Designing a nanobody against the ricin B-type lectin domain of SNAI

The nanobody covers a patch of strands and loops where the two ends of the target chain lie together, a surface that mixes hydrophobic side chains with threonines, glutamines and accessible backbone. The target is a ricin B-type lectin domain of the ribosome-inactivating protein SNAI from Sambucus nigra. All structures and binding effects here are computed, and none is measured.

Target sequence: VEPLVTFIVGYKQMCLRENGENNFVWLEDCVLNRVQQEWALYGDGTIRVNSNRSLCVTSEDHEPSDLIVILKCEGSGNQRWVFNTNGTISNPNAKLLMDVAQRDVSLRKIILYRPTGNPNQQWITT

Starting nanobody: DVQLVESGGGLVQPGGSLRLSCAASESISNMKLVAWYRQGPGEQRELVAVIFTNGNTIYADSVKGRFTISRDNAKNMVYLLMSNLRPEDTAVYYCNRNRFGPWGQGTQVTVSS

Folding the sequences together gives this model.
Amino acid sequence: VEPLVTFIVGYKQMCLRENGENNFVWLEDCVLNRVQQEWALYGDGTIRVNSNRSLCVTSEDHEPSDLIVILKCEGSGNQRWVFNTNGTISNPNAKLLMDVAQRDVSLRKIILYRPTGNPNQQWITT
Amino acid sequence: DVQLVESGGGLVQPGGSLRLSCAASESISNMKLVAWYRQGPGEQRELVAVIFTNGNTIYADSVKGRFTISRDNAKNMVYLLMSNLRPEDTAVYYCNRNRFGPWGQGTQVTVSS
């Protein structure tokens, strides 16, 4: 069964990008043929780098402001994500949301943060 | 719940033009984006063009300068105007407001002499 391959569009209509194993993710302008902006959404709740599906979006510490990083998929709750109908992406173990730090894309920091209702916690697949 | 219905496909010669329509069952002003996708024979569905609520657009490199996505909020319609069509544009075209679906039937575009 094939995962769903998608772009993830967030704050200021920018797309989530990976930067290689052990590196942080951030938002940048959407470029529809850029492989670093393509994600494979697996049924186990992992968000994986489409060009290397052994790599997973990860929050290591489950603390507010914890930076989101790409690590090898290990099947832990650190790598489980839920796309909610209200437009948020949550890590259910942490009970926190994927968030653009300080509503400032120039910081290049995507974090876990408490629900705020603000647009920097809104995401859509395309 | 929300239905997006594609129409306007057909057979055209290379260099021709065609306008596809995407009719929504509820207000498109409430959708963060609407996008056109296409799927050629034996291929995966690929993103072609995106239009956001504020009117901003993005395009795949393969269609830049030839295709134009537009929206009409009053009619709940999104359009894809395709110009200078090439045989490689042959595909079933779909519109949707997100990647998860549900997907409509699509509309076939065939570019052939």
């Amino acid at each position: 069964v094939e995962p769903l391959v998608t772009f993830i569009v967030g704050y200021k209509q920018m797309c989530l990008r990976e930067n290689g194993e052990n590196n942080f993710v951030w938002l940048e302008d959407c470029v529809l043929n850029r492989v670093q902006q393509e994600w494979a959404l697996y049924g186990d709740g992992t968000i994986r780098v489409n060009s290397n599906r052994s790599l997973c979006v990860t929050s290591e510490d489950h603390e507010p402001s914890d930076l989101i990083v790409i690590l090898k998929c290990e099947g832990s709750g650190n790598q489980r994500w839920v796309f909610n109908t209200n437009g948020t992406i949550s890590n259910p173990n942490a009970k926190l949301l994927m968030d653009v730090a300080q509503r400032d894309v120039s910081l290049r920091k995507i974090i876990l943060y408490r629900p705020t209702g603000n647009p920097n916690q809104q995401w859509i697949t395309t | 719940d929300v239905q997006l219905v594609e129409s306007g496909g057909g057979l055209v010669q290379p260099g021709g033009s065609l306008r596809l329509s995407c009719a929504a069952s509820e207000s498109i002003s409430n959708m963060k984006l609407v996008a056109w996708y296409r799927q050629g024979p034996g291929e995966q569905r690929e993103l072609v063009a995106v239009i956001f609520t504020n009117g901003n657009t993005i395009y795949a490199d393969s269609v830049k300068g030839r295709f134009t996505i537009s929206r009409d909020n009053a009619k709940n319609m999104v359009y894809l105007l395709m110009s200078n069509l090439r045989p490689e544009d042959t595909a079933v075209y779909y519109c949707n407001r997100n990647r998860f679906g549900p997907w409509g039937q699509g509309t076939q575009v065939t570019v052939s002499s």

Residues are numbered sequentially along each chain, without an antibody numbering scheme. Every change is made to the binder, and each variant is built from and compared with the running best, initially the starting nanobody.

1. Problem: Binder N98, in CDR3, rests against target I124. What does N98D do? Solution: It is predicted to diminish binding and is dropped. D98 forms a hydrogen bond to target T125, but binder R99 loses its backbone hydrogen bonds to that residue, and binder K32 stops packing against target Q122. The new bond may not repay those losses.

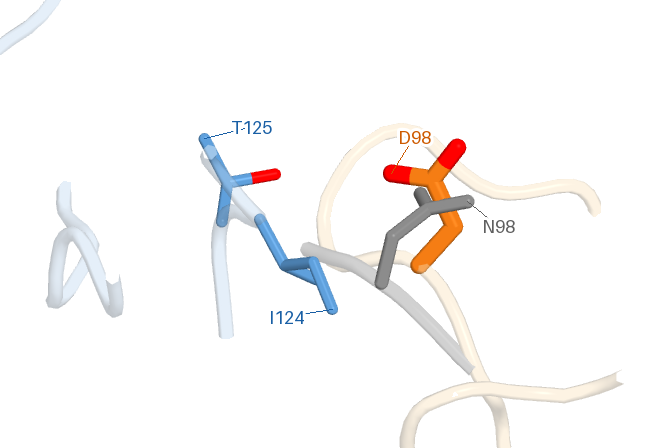
N98D beside target I124 and T125, with the old side chain gray, the new one orange and target residues blue. Throughout, dashed lines are the polar contacts of just the one model drawn; a bond that most other predictions lack is treated as absent in the text.

2. Problem: In CDR1, L33 lies against target I124 and T126. In CDR3, R97 grazes target I124 and T125, while N98 contacts I124. How does L33R+R97Y+N98L fare? Solution: Predicted binding diminishes sharply, and the running best stands. The variant cannot be placed reliably on the target. Putting a charge against hydrophobic I124 could be costly, but the three effects cannot be separated.

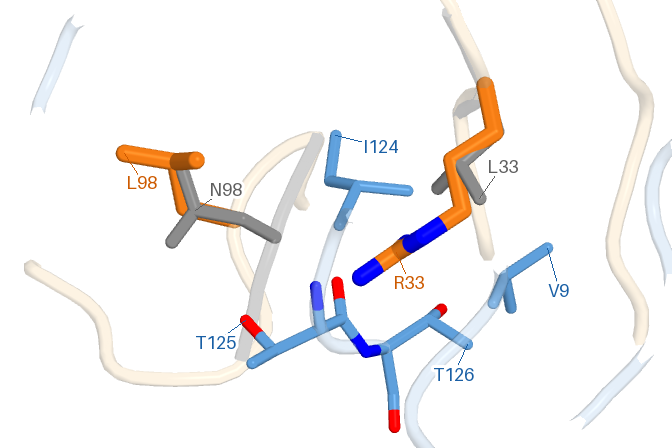
L33R and N98L, overlaid on the earlier design's pose, with target V9, I124, T125 and T126.

3. Problem: N54, in CDR2, hydrogen-bonds to target Q13. What follows from N54T? Solution: The change is predicted to diminish binding, so N54 stays. Threonine keeps the bond and adds packing against Q13, yet binder K32 loses its packing with target Q122, as does binder N98 with target I124. A small shift of the whole binder might explain these losses in other loops.

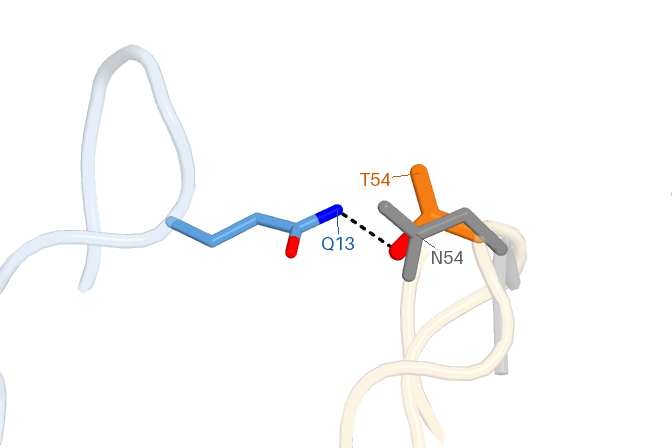
N54T with target Q13.

4. Problem: Binder N98 is a polar residue touching the nonpolar target I124. What happens with N98I? Solution: Binding is predicted to diminish greatly, and the change is discarded. No dependable bound arrangement emerges. Isoleucine branches close to the backbone and has no side-chain hydrogen bonding, so it may suit this part of CDR3 poorly despite its hydrophobic neighbor.

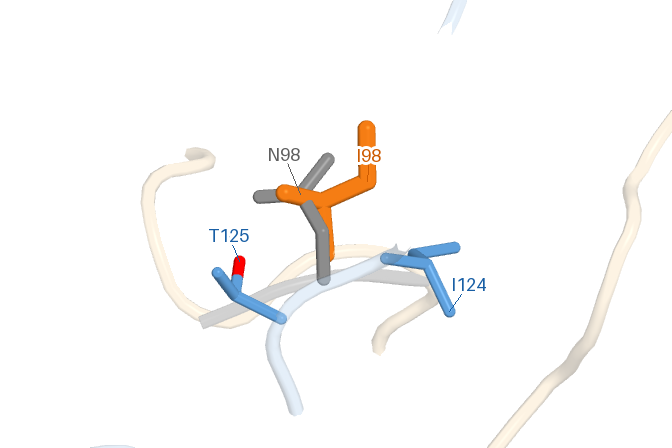
N98I with target I124 and T125.

5. Problem: Binder L33 contacts target I124 and T126. In CDR2, F52 sits against target V9 and Q13, and Y59 brushes target L32. What is the effect of L33F+F52L+Y59F? Solution: The set is predicted to diminish binding severely and is not kept. The binder's position becomes uncertain. Although all three new residues are hydrophobic, enlarging one contact while shrinking another may spoil the fit. No single change can be blamed.

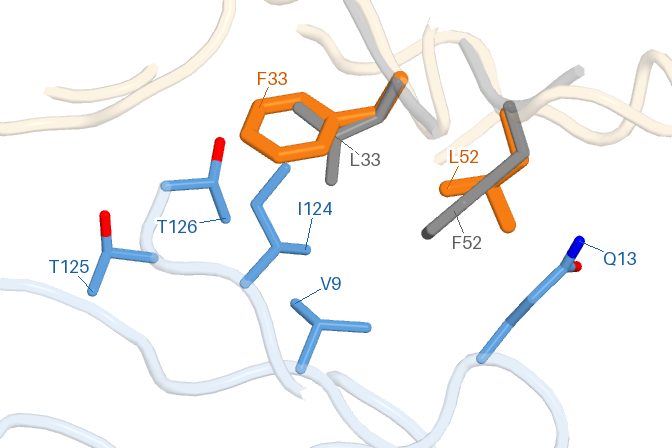
L33F and F52L, overlaid on the earlier design's pose, with target V9, Q13, I124, T125 and T126.

6. Problem: K32, in CDR1, lies along target Q122 and I124 and hydrogen-bonds to Q122 and the W123 backbone. S29 in CDR1 and T53 in CDR2 make no lasting target contact. What comes of S29L+K32L+T53I? Solution: Computed binding diminishes steeply, leaving the running best as it is. There is no trustworthy complex to inspect. Leucine cannot make lysine's side-chain hydrogen bonds, which may matter, as may the other two added hydrophobic groups.

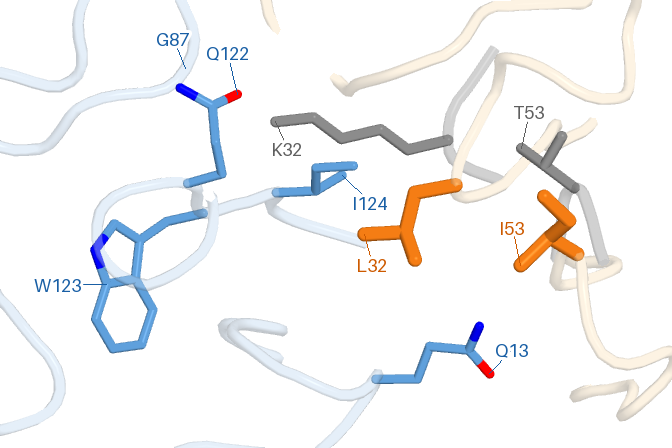
K32L and T53I with target Q13, Q122, W123 and I124.

7. Problem: Binder K32 reaches target Q122, W123 and I124 with a long, flexible side chain. How does K32P, with its rigid ring, compare? Solution: It is predicted to diminish binding and is set aside. P32 touches only I124, and binder N98 loses its own contact with that residue. The missing hydrogen bonds are a plausible cost in this setting.

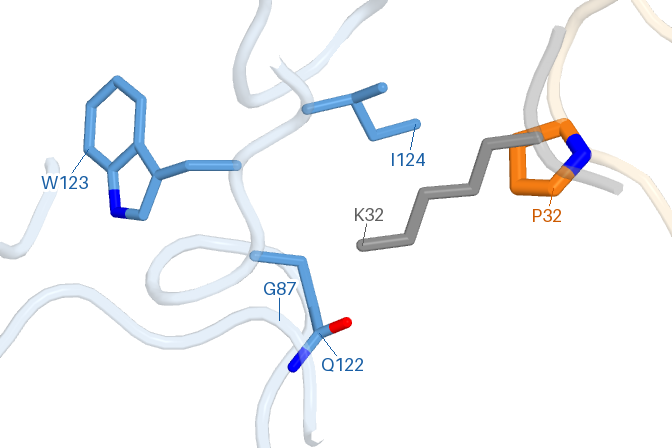
K32P with target G87, Q122, W123 and I124.

8. Problem: R99, in CDR3, stretches across target L4, T6, T125 and T126. It hydrogen-bonds to the target V5 backbone and, through its own backbone, to T125. What does R99M do? Solution: Methionine is predicted to diminish binding greatly, so R99 remains. The variant finds no convincing placement. Methionine is also long but lacks arginine's charged, hydrogen-bonding tip, which suggests that this site needs more than packing.

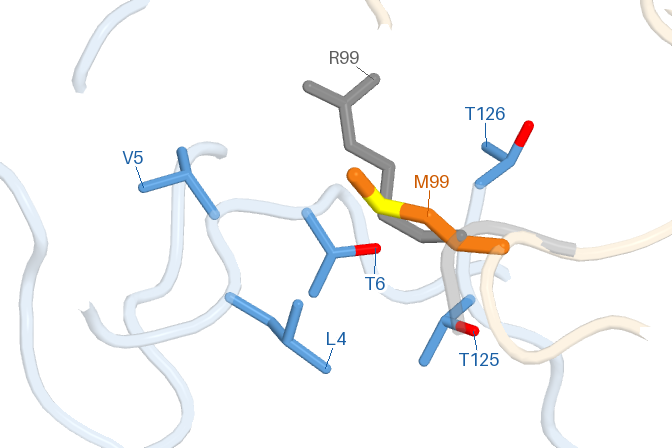
R99M with target L4, V5, T6, T125 and T126.

9. Problem: Binder K32 contacts target Q122, W123 and I124, A35 in CDR1 just reaches target T126, and N56 in CDR2 hydrogen-bonds to target Q13. How does K32Y+A35Q+N56T turn out? Solution: Modelled binding is heavily diminished, and none of the changes is retained. How the variant would sit is unclear. Crowding at 32 or 35 and lost polar contacts are possible causes that this variant cannot distinguish.

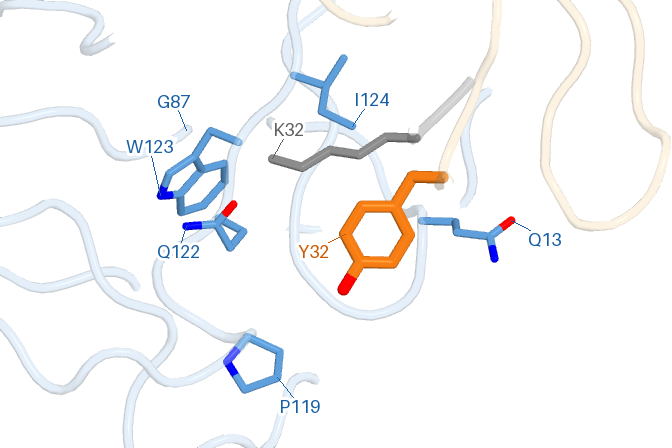
K32Y with target residues including Q122, W123 and I124.

10. Problem: I58, in CDR2, rests on target C30 and L32. Binder K32 bonds to target Q122 and W123 and, like N98, touches target I124. What happens with K32P+I58L+N98D? Solution: The combination is predicted to boost binding and becomes the running best. P32 meets I124, L58 contacts C30 and L32, and D98 hydrogen-bonds to target T125. K32P and N98D are each unfavorable alone, so their effects may depend on context, or leucine's different branching may outweigh them. The contacts do not settle which.

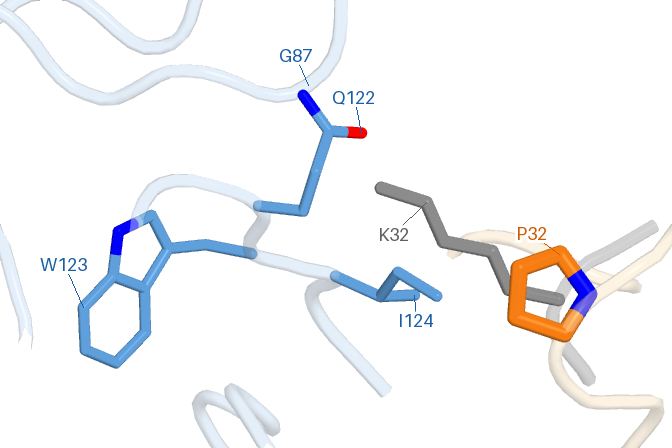
K32P with target G87, Q122, W123 and I124.

11. Problem: In CDR2, V50 skims target L32 and F52 covers target V9 and Q13. Binder D98 bonds to target T125. What results from V50Y+F52Q+D98T? Solution: These changes are predicted to diminish binding sharply, and variant 10 remains the running best. No reliable binding geometry is found. Added bulk at 50, a lost aromatic ring at 52 and a branched, uncharged residue at 98 could each contribute.

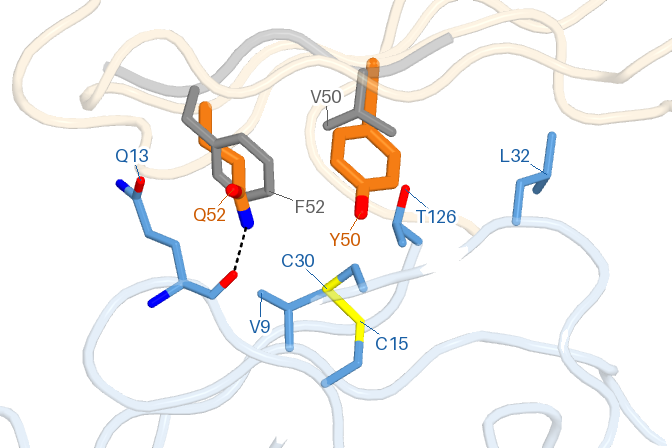
F52Q and V50Y with target residues including V9, Q13, C30 and L32.

12. Problem: F100, in CDR3, nestles among target L4, L41, F83 and T125. What does the smaller side chain of F100L do? Solution: It is predicted to boost binding and is carried forward. L100 keeps those partners and adds a hydrogen bond from its backbone to T125. Binder D98 gains contact with target I124 and a bond to the T125 backbone, while R99 gains one to the target T126 backbone. Leucine may let CDR3 settle closer, apparently outweighing the loss of F52 packing with target V9, D61 packing with target N33 and the N56 bond to target Q13.

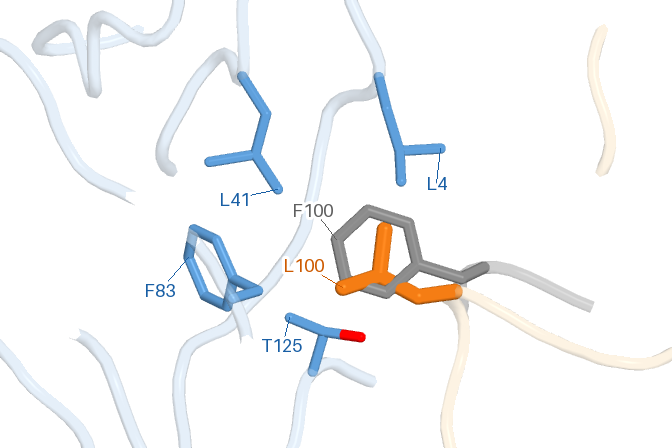
F100L with target L4, L41, F83 and T125.

13. Problem: Binder L58 lies against target C30 and L32. What if L58I restores the starting residue? Solution: The reversal is predicted to diminish binding greatly, so L58 stays. I58 touches L32 but no longer C30, and binder D98 loses its bond to the target T125 backbone. Because the two side chains are isomers, shape is the likely cause, perhaps by altering how CDR3 is seated.

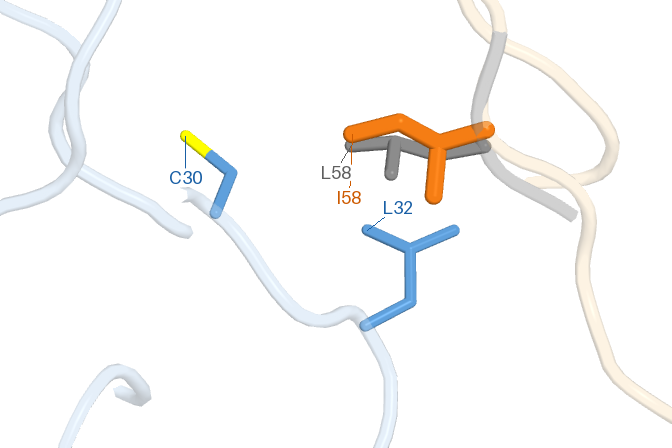
L58I with target C30 and L32.

14. Problem: L58F brings an aromatic ring to the same contact with target C30 and L32. How does it compare? Solution: Predicted binding diminishes by a wide margin, and leucine is kept. F58 touches both partners, yet the bond from binder D98 to the target T125 backbone again disappears. Preserving local contacts seems insufficient if the larger group disturbs the fit elsewhere.

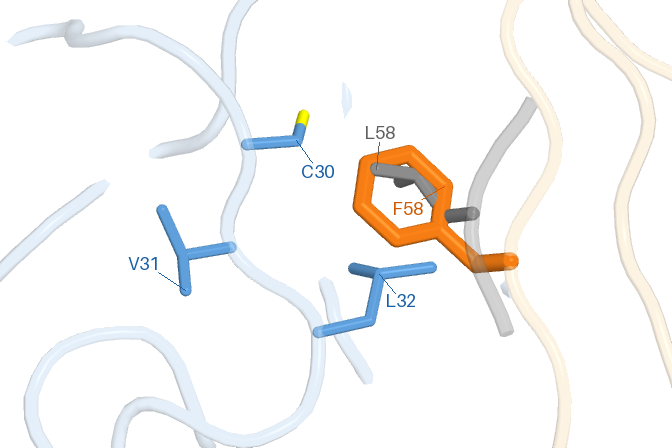
L58F with target C30, V31 and L32.

15. Problem: G101, in CDR3, has no persistent contact with the target. What does adding a methyl group through G101A do? Solution: It is predicted to boost binding and joins the running best. A101 makes no steady contact either, so contacts do not explain the gain. Alanine restricts the backbone more than glycine does and may steady the neighboring residues that do the binding.

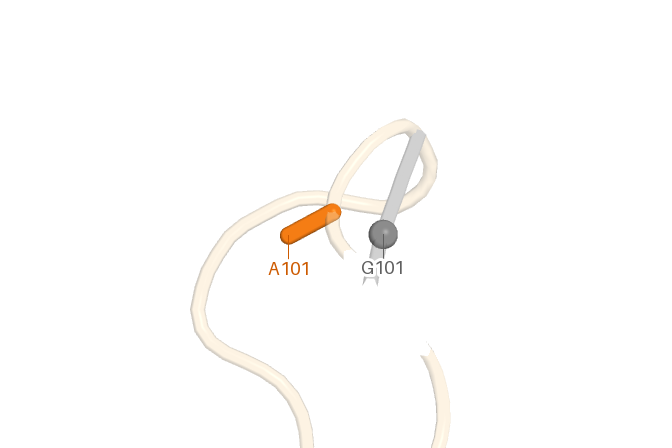
G101A, with no target residue near enough to be drawn.

16. Problem: Binder N54 hydrogen-bonds to target Q13. R99 spans target L4, T6, T125 and T126, bonding to the last two, while L100 contacts target L4, F83 and T125. What follows from N54G+R99Y+L100V? Solution: The trio is predicted to diminish binding severely and is rejected. The complex has no well-supported arrangement. Losing arginine is a reasonable suspect given R99M, but the missing amide at 54 and shorter side chain at 100 may also count.

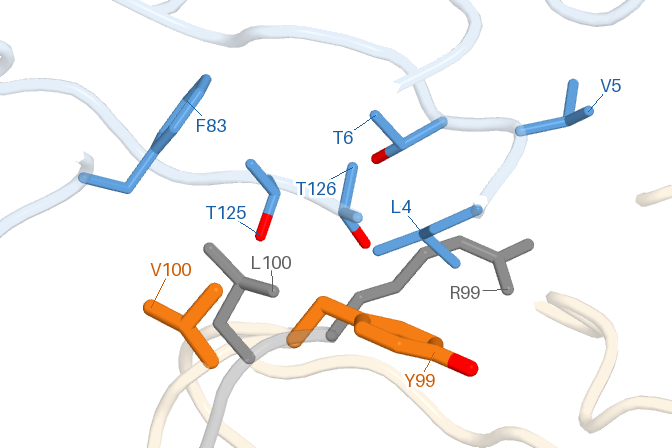
R99Y and L100V with target L4, V5, T6, F83, T125 and T126.

The best design overall is variant 15, which carries K32P+I58L+N98D+F100L+G101A. Together these changes are predicted to boost binding greatly over the start, and the interface is modelled with confidence.

Final nanobody: DVQLVESGGGLVQPGGSLRLSCAASESISNMPLVAWYRQGPGEQRELVAVIFTNGNTLYADSVKGRFTISRDNAKNMVYLLMSNLRPEDTAVYYCNRDRLAPWGQGTQVTVSS

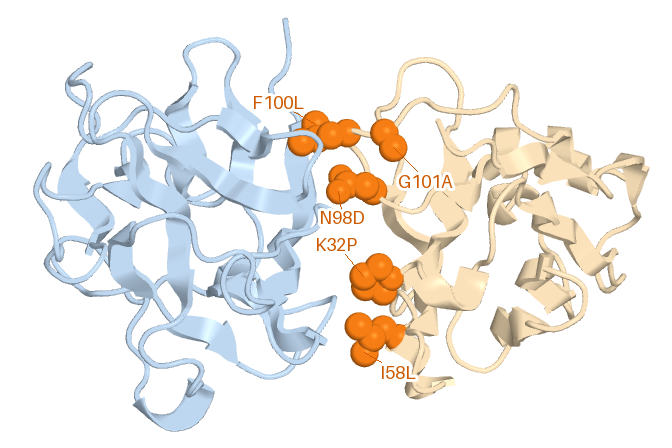
The whole final complex, with the target pale blue, the binder pale orange and side chains that differ from the start as orange spheres.

The predictions favor a binder whose CDR3 fits closely along target I124, T125 and T126. That means arginine at 99 for packing and hydrogen bonds, leucine at 100 against hydrophobic target L4 and F83, and alanine rather than glycine at 101. Aspartate at 98 bonds to T125 and proline at 32 rests on I124, but they are favored only in combination with L58. At position 58, facing target L32, leucine is strongly preferred to isoleucine or phenylalanine.

Around this core, the favored design keeps hydrophobic L33 against target V9, I124 and T126, and surrounds target Q13 with aromatic F52 and hydrogen-bonding T53 and N54. The framework contributes too: Y37 bonds to target T126, L47 covers target F7 and L32, and D61 bonds to target N33. The predictions argue against replacing R99, against isoleucine at 98 or threonine at 54, and against assuming that a larger or more hydrophobic side chain will fit better. They also advise caution at binder L33 and F52, although those are changed only in combinations.